Student: A glutamate on a helix of bacterial DOPA 4,5-dioxygenase sits where the second and third helices of an 82-residue minibinder come together on its surface.

The enzyme is the target: MSNVRTIRYYHAHLYYHDEQSLEQAHRLAAECAERFEVRVGRFHRQPVGPHPCWSCQLSFAPQSFGDIVPWLAIHRGDLDIFVHLGTDDDLFDHTQGVIWLGRSHPLKLEQFRQHRQG

The binder starts as: MSKKFKFRYKKDGKIYVAELPIKGIREFSEKIPDGQDQVDFLDYAYKRNKDDPELMKKLEKQIYWIIEDLREDGDDVELLEQ

Modelled complex:
Amino acid sequence: MSNVRTIRYYHAHLYYHDEQSLEQAHRLAAECAERFEVRVGRFHRQPVGPHPCWSCQLSFAPQSFGDIVPWLAIHRGDLDIFVHLGTDDDLFDHTQGVIWLGRSHPLKLEQFRQHRQG
Amino acid sequence: MSKKFKFRYKKDGKIYVAELPIKGIREFSEKIPDGQDQVDFLDYAYKRNKDDPELMKKLEKQIYWIIEDLREDGDDVELLEQ
């Protein structure tokens, strides 16, 4: 039983829609990884998982949140960024555990509602 | 500073050896499904980091993670020592 959700990681998903914003996402991800300990994921050219547009996942430790998220907010330009915490509850992570930098987007959450309640 | 990262991958029954992300990036993009954007990212990062040994260590870590992601997606890929 967890009385307080333990944050194990954070994901920041860089959202983009075309070649120009994809190039911006490449640059932002590279500059972020230069400054911080960040795992840069694949750059998708199609919606995957809950994401309604093309995206790239950045993964980082909770200890880095206070450095990385403000840096992303400052340097994102026109990119929207979906930040969420990582716990043992995917639905919580993508509904209550979210922070949007820029515009928010409706997520495709059905995959998380199919998991059994623990 | 001019460390090369090589990996072996299999596509259409053939085995290839390619450098990532230091050289040969365009040739690599044709052989790895959906790999071009990772290659473009790594090329940009390399150009910025190549003269800083600490930044190159971070980039090397990203290269390992990219190989891991490819293997997790089912690609027949293996990092070769350089």

How are replacements judged?

Tutor: Structures and outcomes alike come from prediction, not measurement. Each trial is compared with the reference, the best design so far.

Student: How does Q38R, in the binder's second helix, affect the favourability of binding?

Tutor: It is predicted to be about the same. Binder Gln38 hydrogen-bonds to the backbone of target Phe43. Arginine bonds instead to the backbone of Val40 and Gly41 in that loop and rests against Gly41 and Arg42, apparently an even trade. The start remains the reference.

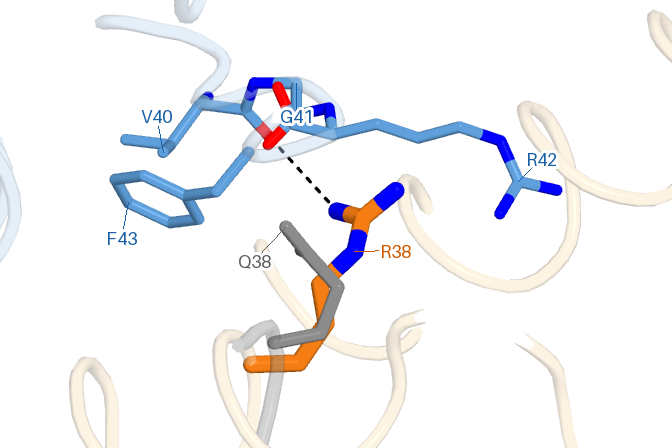
Q38R beside target Val40, Gly41, Arg42 and Phe43, with the old side chain gray, the new one orange and target residues blue. Dashes in these pictures mark polar contacts in a single prediction; the text goes by what most predictions agree on, which may be fewer bonds.

Student: What does K58G, in the third helix, do to complex formation?

Tutor: It is predicted to disfavour it. Binder Lys58 hydrogen-bonds to the backbone of target Glu34, whereas glycine makes no lasting contact and may also loosen the helix. Lysine stays.

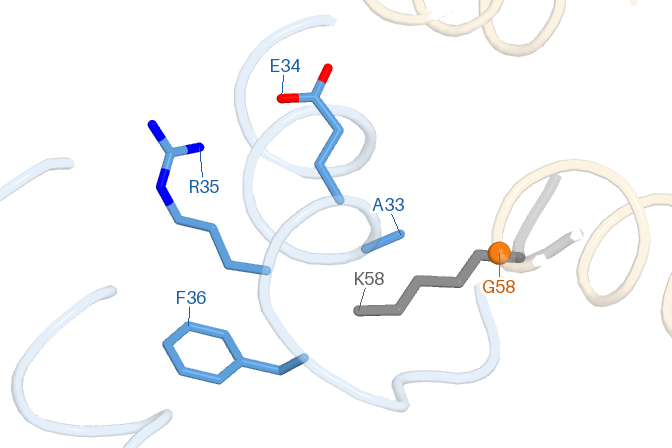
K58G beside target Ala33, Glu34, Arg35 and Phe36.

Student: Suppose I introduce Y44Q in the second helix. What happens?

Tutor: Predicted binding decreases sharply, so tyrosine stays. Binder Tyr44 lies against target Arg27 and Ala30 and hydrogen-bonds to Glu31. The variant cannot be placed reliably, which leaves the cause uncertain.

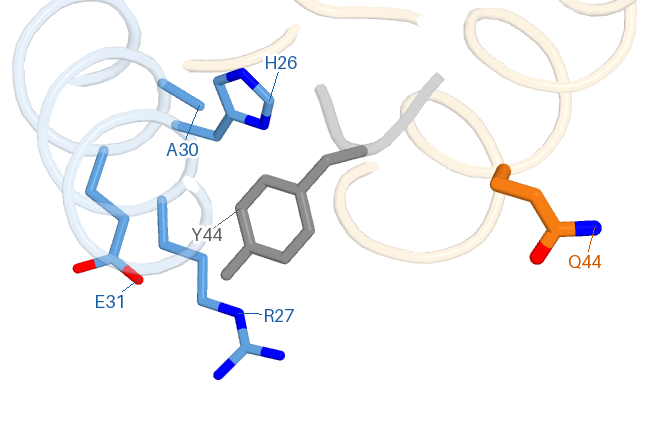
Y44Q laid onto the earlier design's pose, with target His26, Arg27, Ala30 and Glu31.

Student: What's the likely effect of Q62M, in the third helix?

Tutor: A large predicted loss, with no dependable bound structure. Binder Gln62 hydrogen-bonds to the backbone of target Val38 and Val40 and leans on Val40. Methionine lacks the amide, probably leaving those backbone groups unpartnered. Glutamine stays.

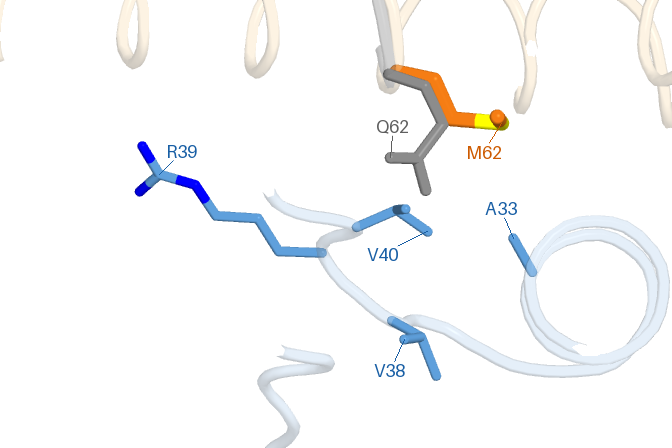
Q62M beside target Ala33, Val38, Arg39 and Val40.

Student: What's D34K, in the second helix, likely to do to binding?

Tutor: It is expected to enhance it, and joins the reference. Binder Asp34 only grazes target Arg42, while lysine lies against it despite their shared positive charge. Binder Asp37 leaves its packing against target His26 and gains a salt bridge to Arg42, which may outweigh the repulsion.

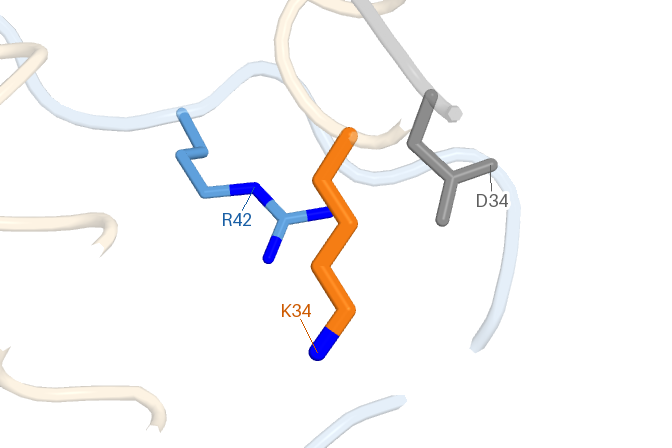
D34K beside target Arg42.

Student: How does R48K, in the same helix, affect the favourability of binding?

Tutor: It drops steeply in the prediction, so arginine stays. Binder Arg48 forms a salt bridge with target Glu34, and the lysine variant has no trustworthy placement. Positive charge alone seems insufficient.

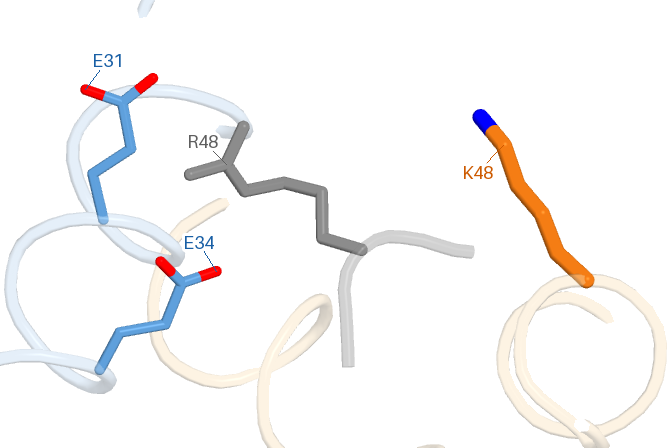
R48K laid onto the earlier design's pose, with target Glu31 and Glu34.

Student: What do you predict for complex formation with Q38Y?

Tutor: It is predicted to be favoured, and the replacement is carried forward. In this reference, binder Gln38 bonds to the backbone of target Gly41 and Phe43 and touches Arg42. Tyrosine covers Gly41 and Arg42 and bonds to the latter's backbone. A flat ring plausibly suits the surface that glycine leaves exposed.

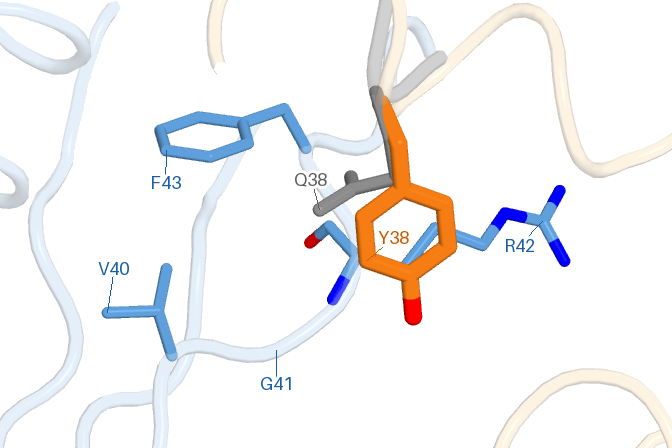
Q38Y beside target Val40, Gly41, Arg42 and Phe43.

Student: If I introduce S29L in the first helix, what happens?

Tutor: Predicted binding increases, so leucine enters the reference. Neither side chain keeps contact with the target. Binder Asn49 gains packing against target Glu34, but the contacts offer no direct explanation.

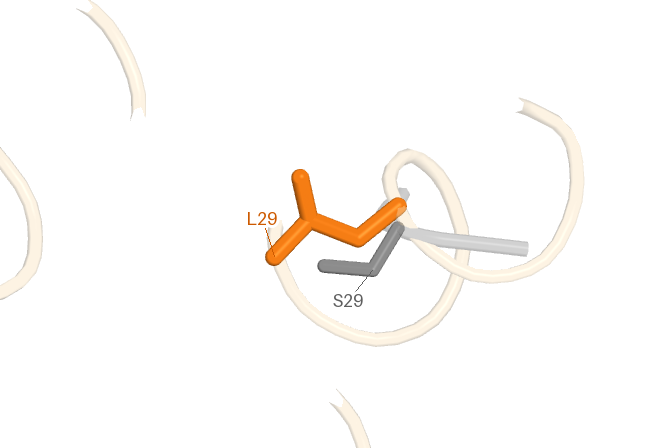
S29L, with no target residue close enough to draw.

Student: What's the likely effect of K23E, also in the first helix?

Tutor: No real change is predicted. Neither residue engages the target steadily, which may be why reversing the charge matters little. The reference stands.

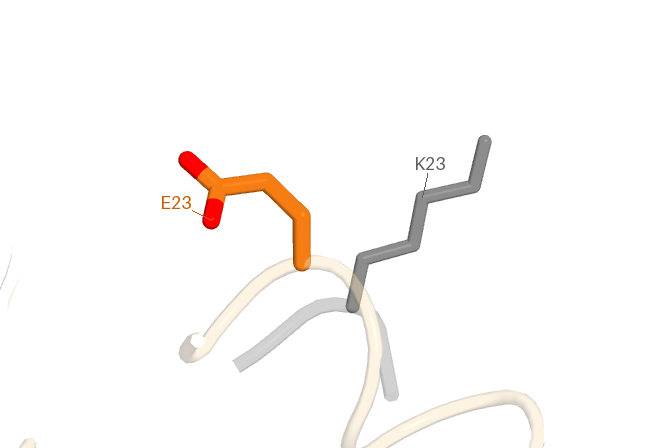
K23E, with no target residue within drawing range.

Student: What's Q62I likely to do to binding?

Tutor: It is expected to diminish it greatly, and the complex cannot be modelled with confidence. Like methionine, isoleucine cannot supply glutamine's hydrogen bonds to the backbone of target Val38 and Val40. Hydrophobic bulk appears to be no substitute, so glutamine stays.

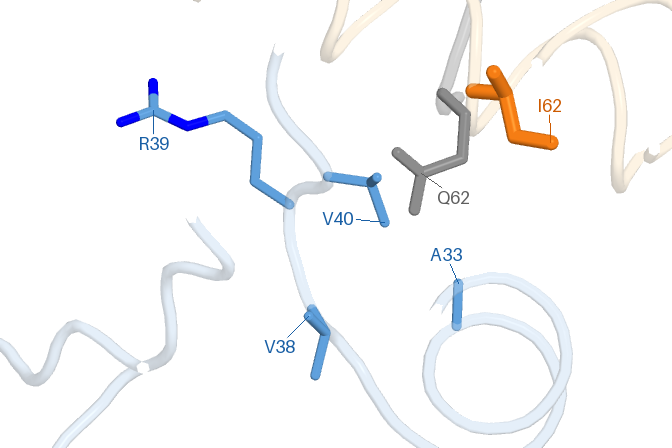
Q62I beside target Ala33, Val38, Arg39 and Val40.

Student: How is the favourability of binding affected by K58Y?

Tutor: It is computed to fall a long way, so lysine stays. Tyrosine rests against target Ala33 and Glu34 but loses the bond to Glu34's backbone, as glycine does. Binder Asp37 also loses its salt bridges to target Arg42 and Arg45, and binder Tyr38 its hydrogen bond, suggesting that the ring disturbs the wider fit.

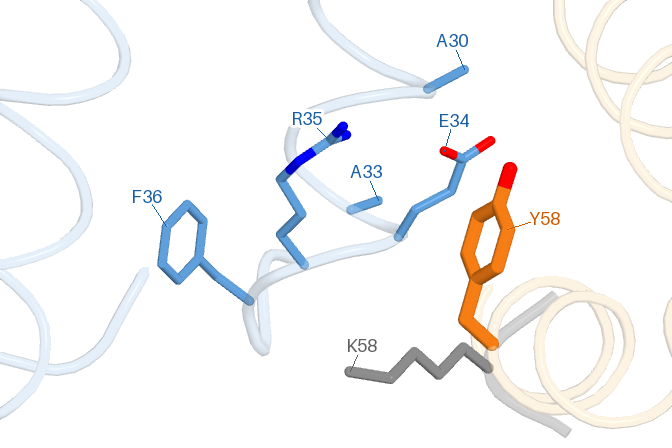
K58Y beside target Ala30, Ala33, Glu34, Arg35 and Phe36.

Student: How does complex formation fare with Y44T?

Tutor: It is predicted to be essentially unaffected, and the reference stands. Threonine gives up target Ala30 and Glu31 but touches His26 and Arg27. Binder Asp37 trades its salt bridge with target Arg45 for a backbone bond to Phe43. The ring seems dispensable in this reference.

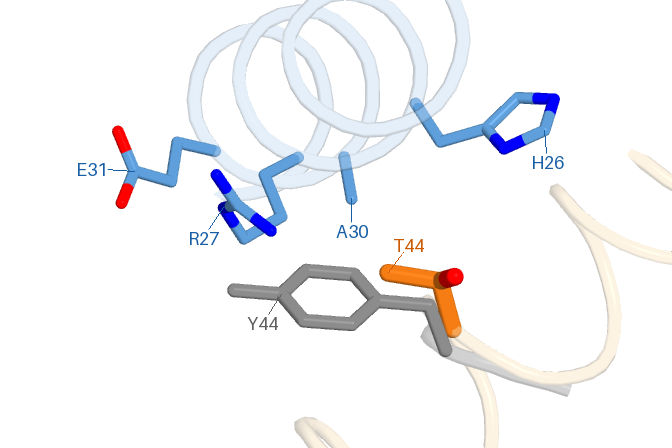
Y44T beside target His26, Arg27, Ala30 and Glu31.

Student: Say I introduce D40E in the second helix. What happens?

Tutor: Predicted binding stays put, and aspartate remains. Both acids touch target His26 and pair with Arg45. The longer glutamate also approaches the like-charged target Glu19, so its reach seems to buy nothing.

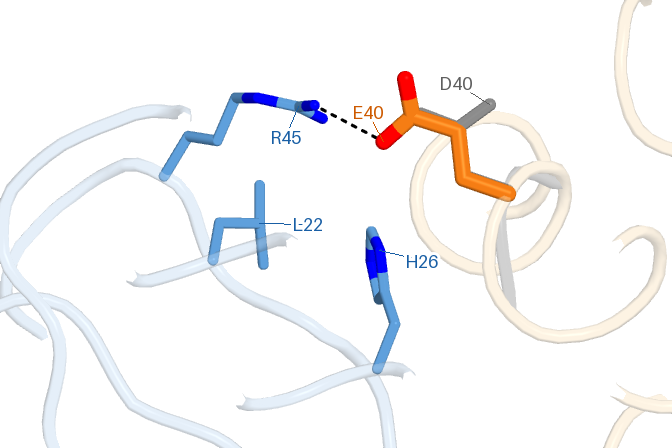
D40E beside target Leu22, His26 and Arg45.

Student: What's the likely effect of R48A?

Tutor: A predicted loss, so arginine stays. Here binder Arg48 forms salt bridges with target Glu31 and Glu34. Alanine only brushes Glu34, and binder Tyr44 loses its bond to Glu31. Arginine's broad charged tip probably suits these acids, though the contacts don't explain why lysine costs more than alanine.

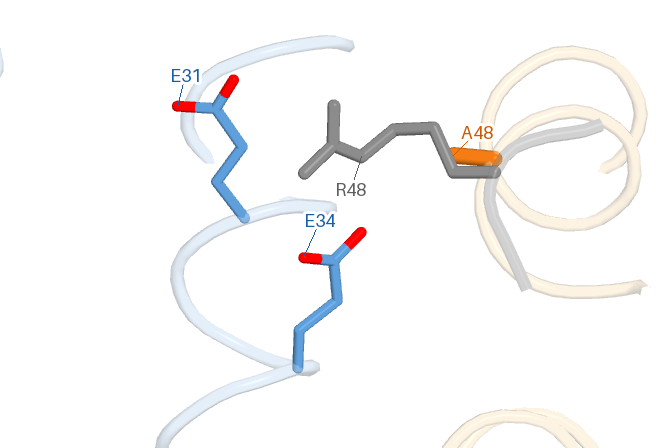
R48A beside target Glu31 and Glu34.

Student: What's Y64E, in the third helix, likely to do to binding?

Tutor: It is predicted to enhance it, and is carried forward. Neither residue has a persistent target contact, and binder Lys61 loses its salt bridge to target Glu37, so the contacts leave this gain unexplained.

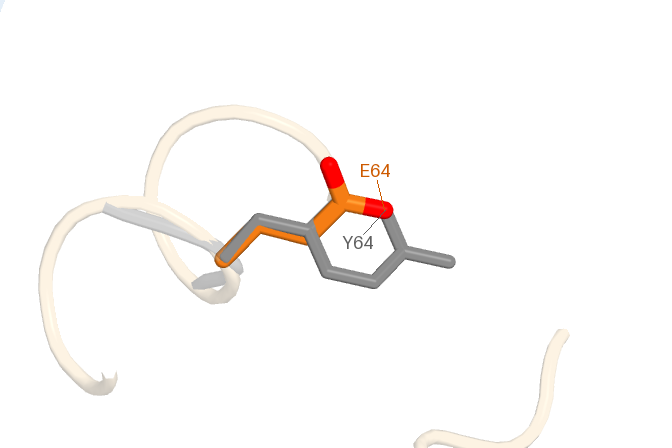
Y64E, with no target residue near enough to show.

Student: How does Y44E affect the favourability of binding?

Tutor: It is predicted to be little changed, so tyrosine remains. Glutamate keeps only the packing against target Arg27. As with threonine, binder Asp37 gains a backbone bond to target Phe43, perhaps compensating. Glutamine's poor showing comes in an earlier reference, so the surrounding sequence may matter.

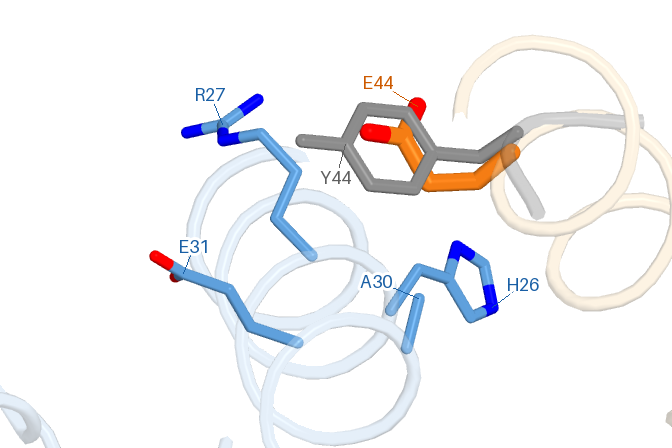
Y44E beside target His26, Arg27, Ala30 and Glu31.

Student: Which design ranks highest overall?

Tutor: The one carrying D34K, Q38Y, S29L and Y64E. It is predicted to be far better than the start, with a confidently modelled interface.

Its sequence is: MSKKFKFRYKKDGKIYVAELPIKGIREFLEKIPKGQDYVDFLDYAYKRNKDDPELMKKLEKQIEWIIEDLREDGDDVELLEQ

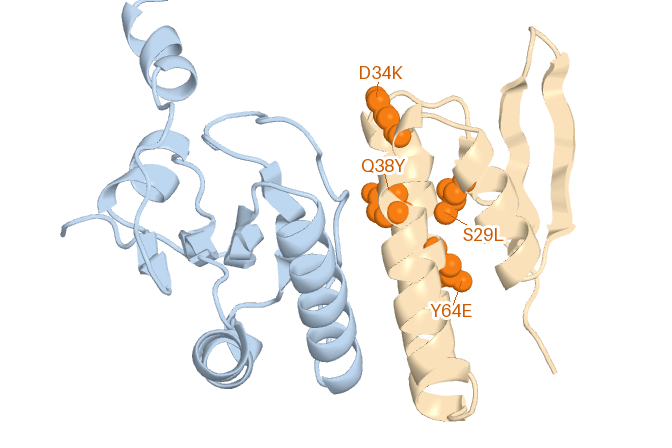
The final complex, with the target pale blue, the binder pale orange and side chains that differ from the start as orange spheres.

Student: What does this target want from a binder?

Tutor: The predictions favour side chains that hydrogen-bond to its exposed backbone: binder Gln62 to target Val38 and Val40, binder Lys58 to target Glu34, and binder Tyr38 to target Arg42. They also favour binder Arg48 facing target Glu31 and Glu34, and binder Lys34 with Asp37 around target Arg42. Away from the interface, binder Leu29 and Glu64 are preferred for unclear reasons.

In the model, binder Phe41 covers a largely hydrophobic patch, while binder Trp65, Glu68 and Asp69 surround target Arg39, though no trial tests them. Binder position 44 accepts tyrosine, threonine or glutamate in the later references, but glutamine is a risk. The predictions argue against hydrophobic replacements at binder position 62, glycine or a bulky ring at 58, and lysine or alanine at 48.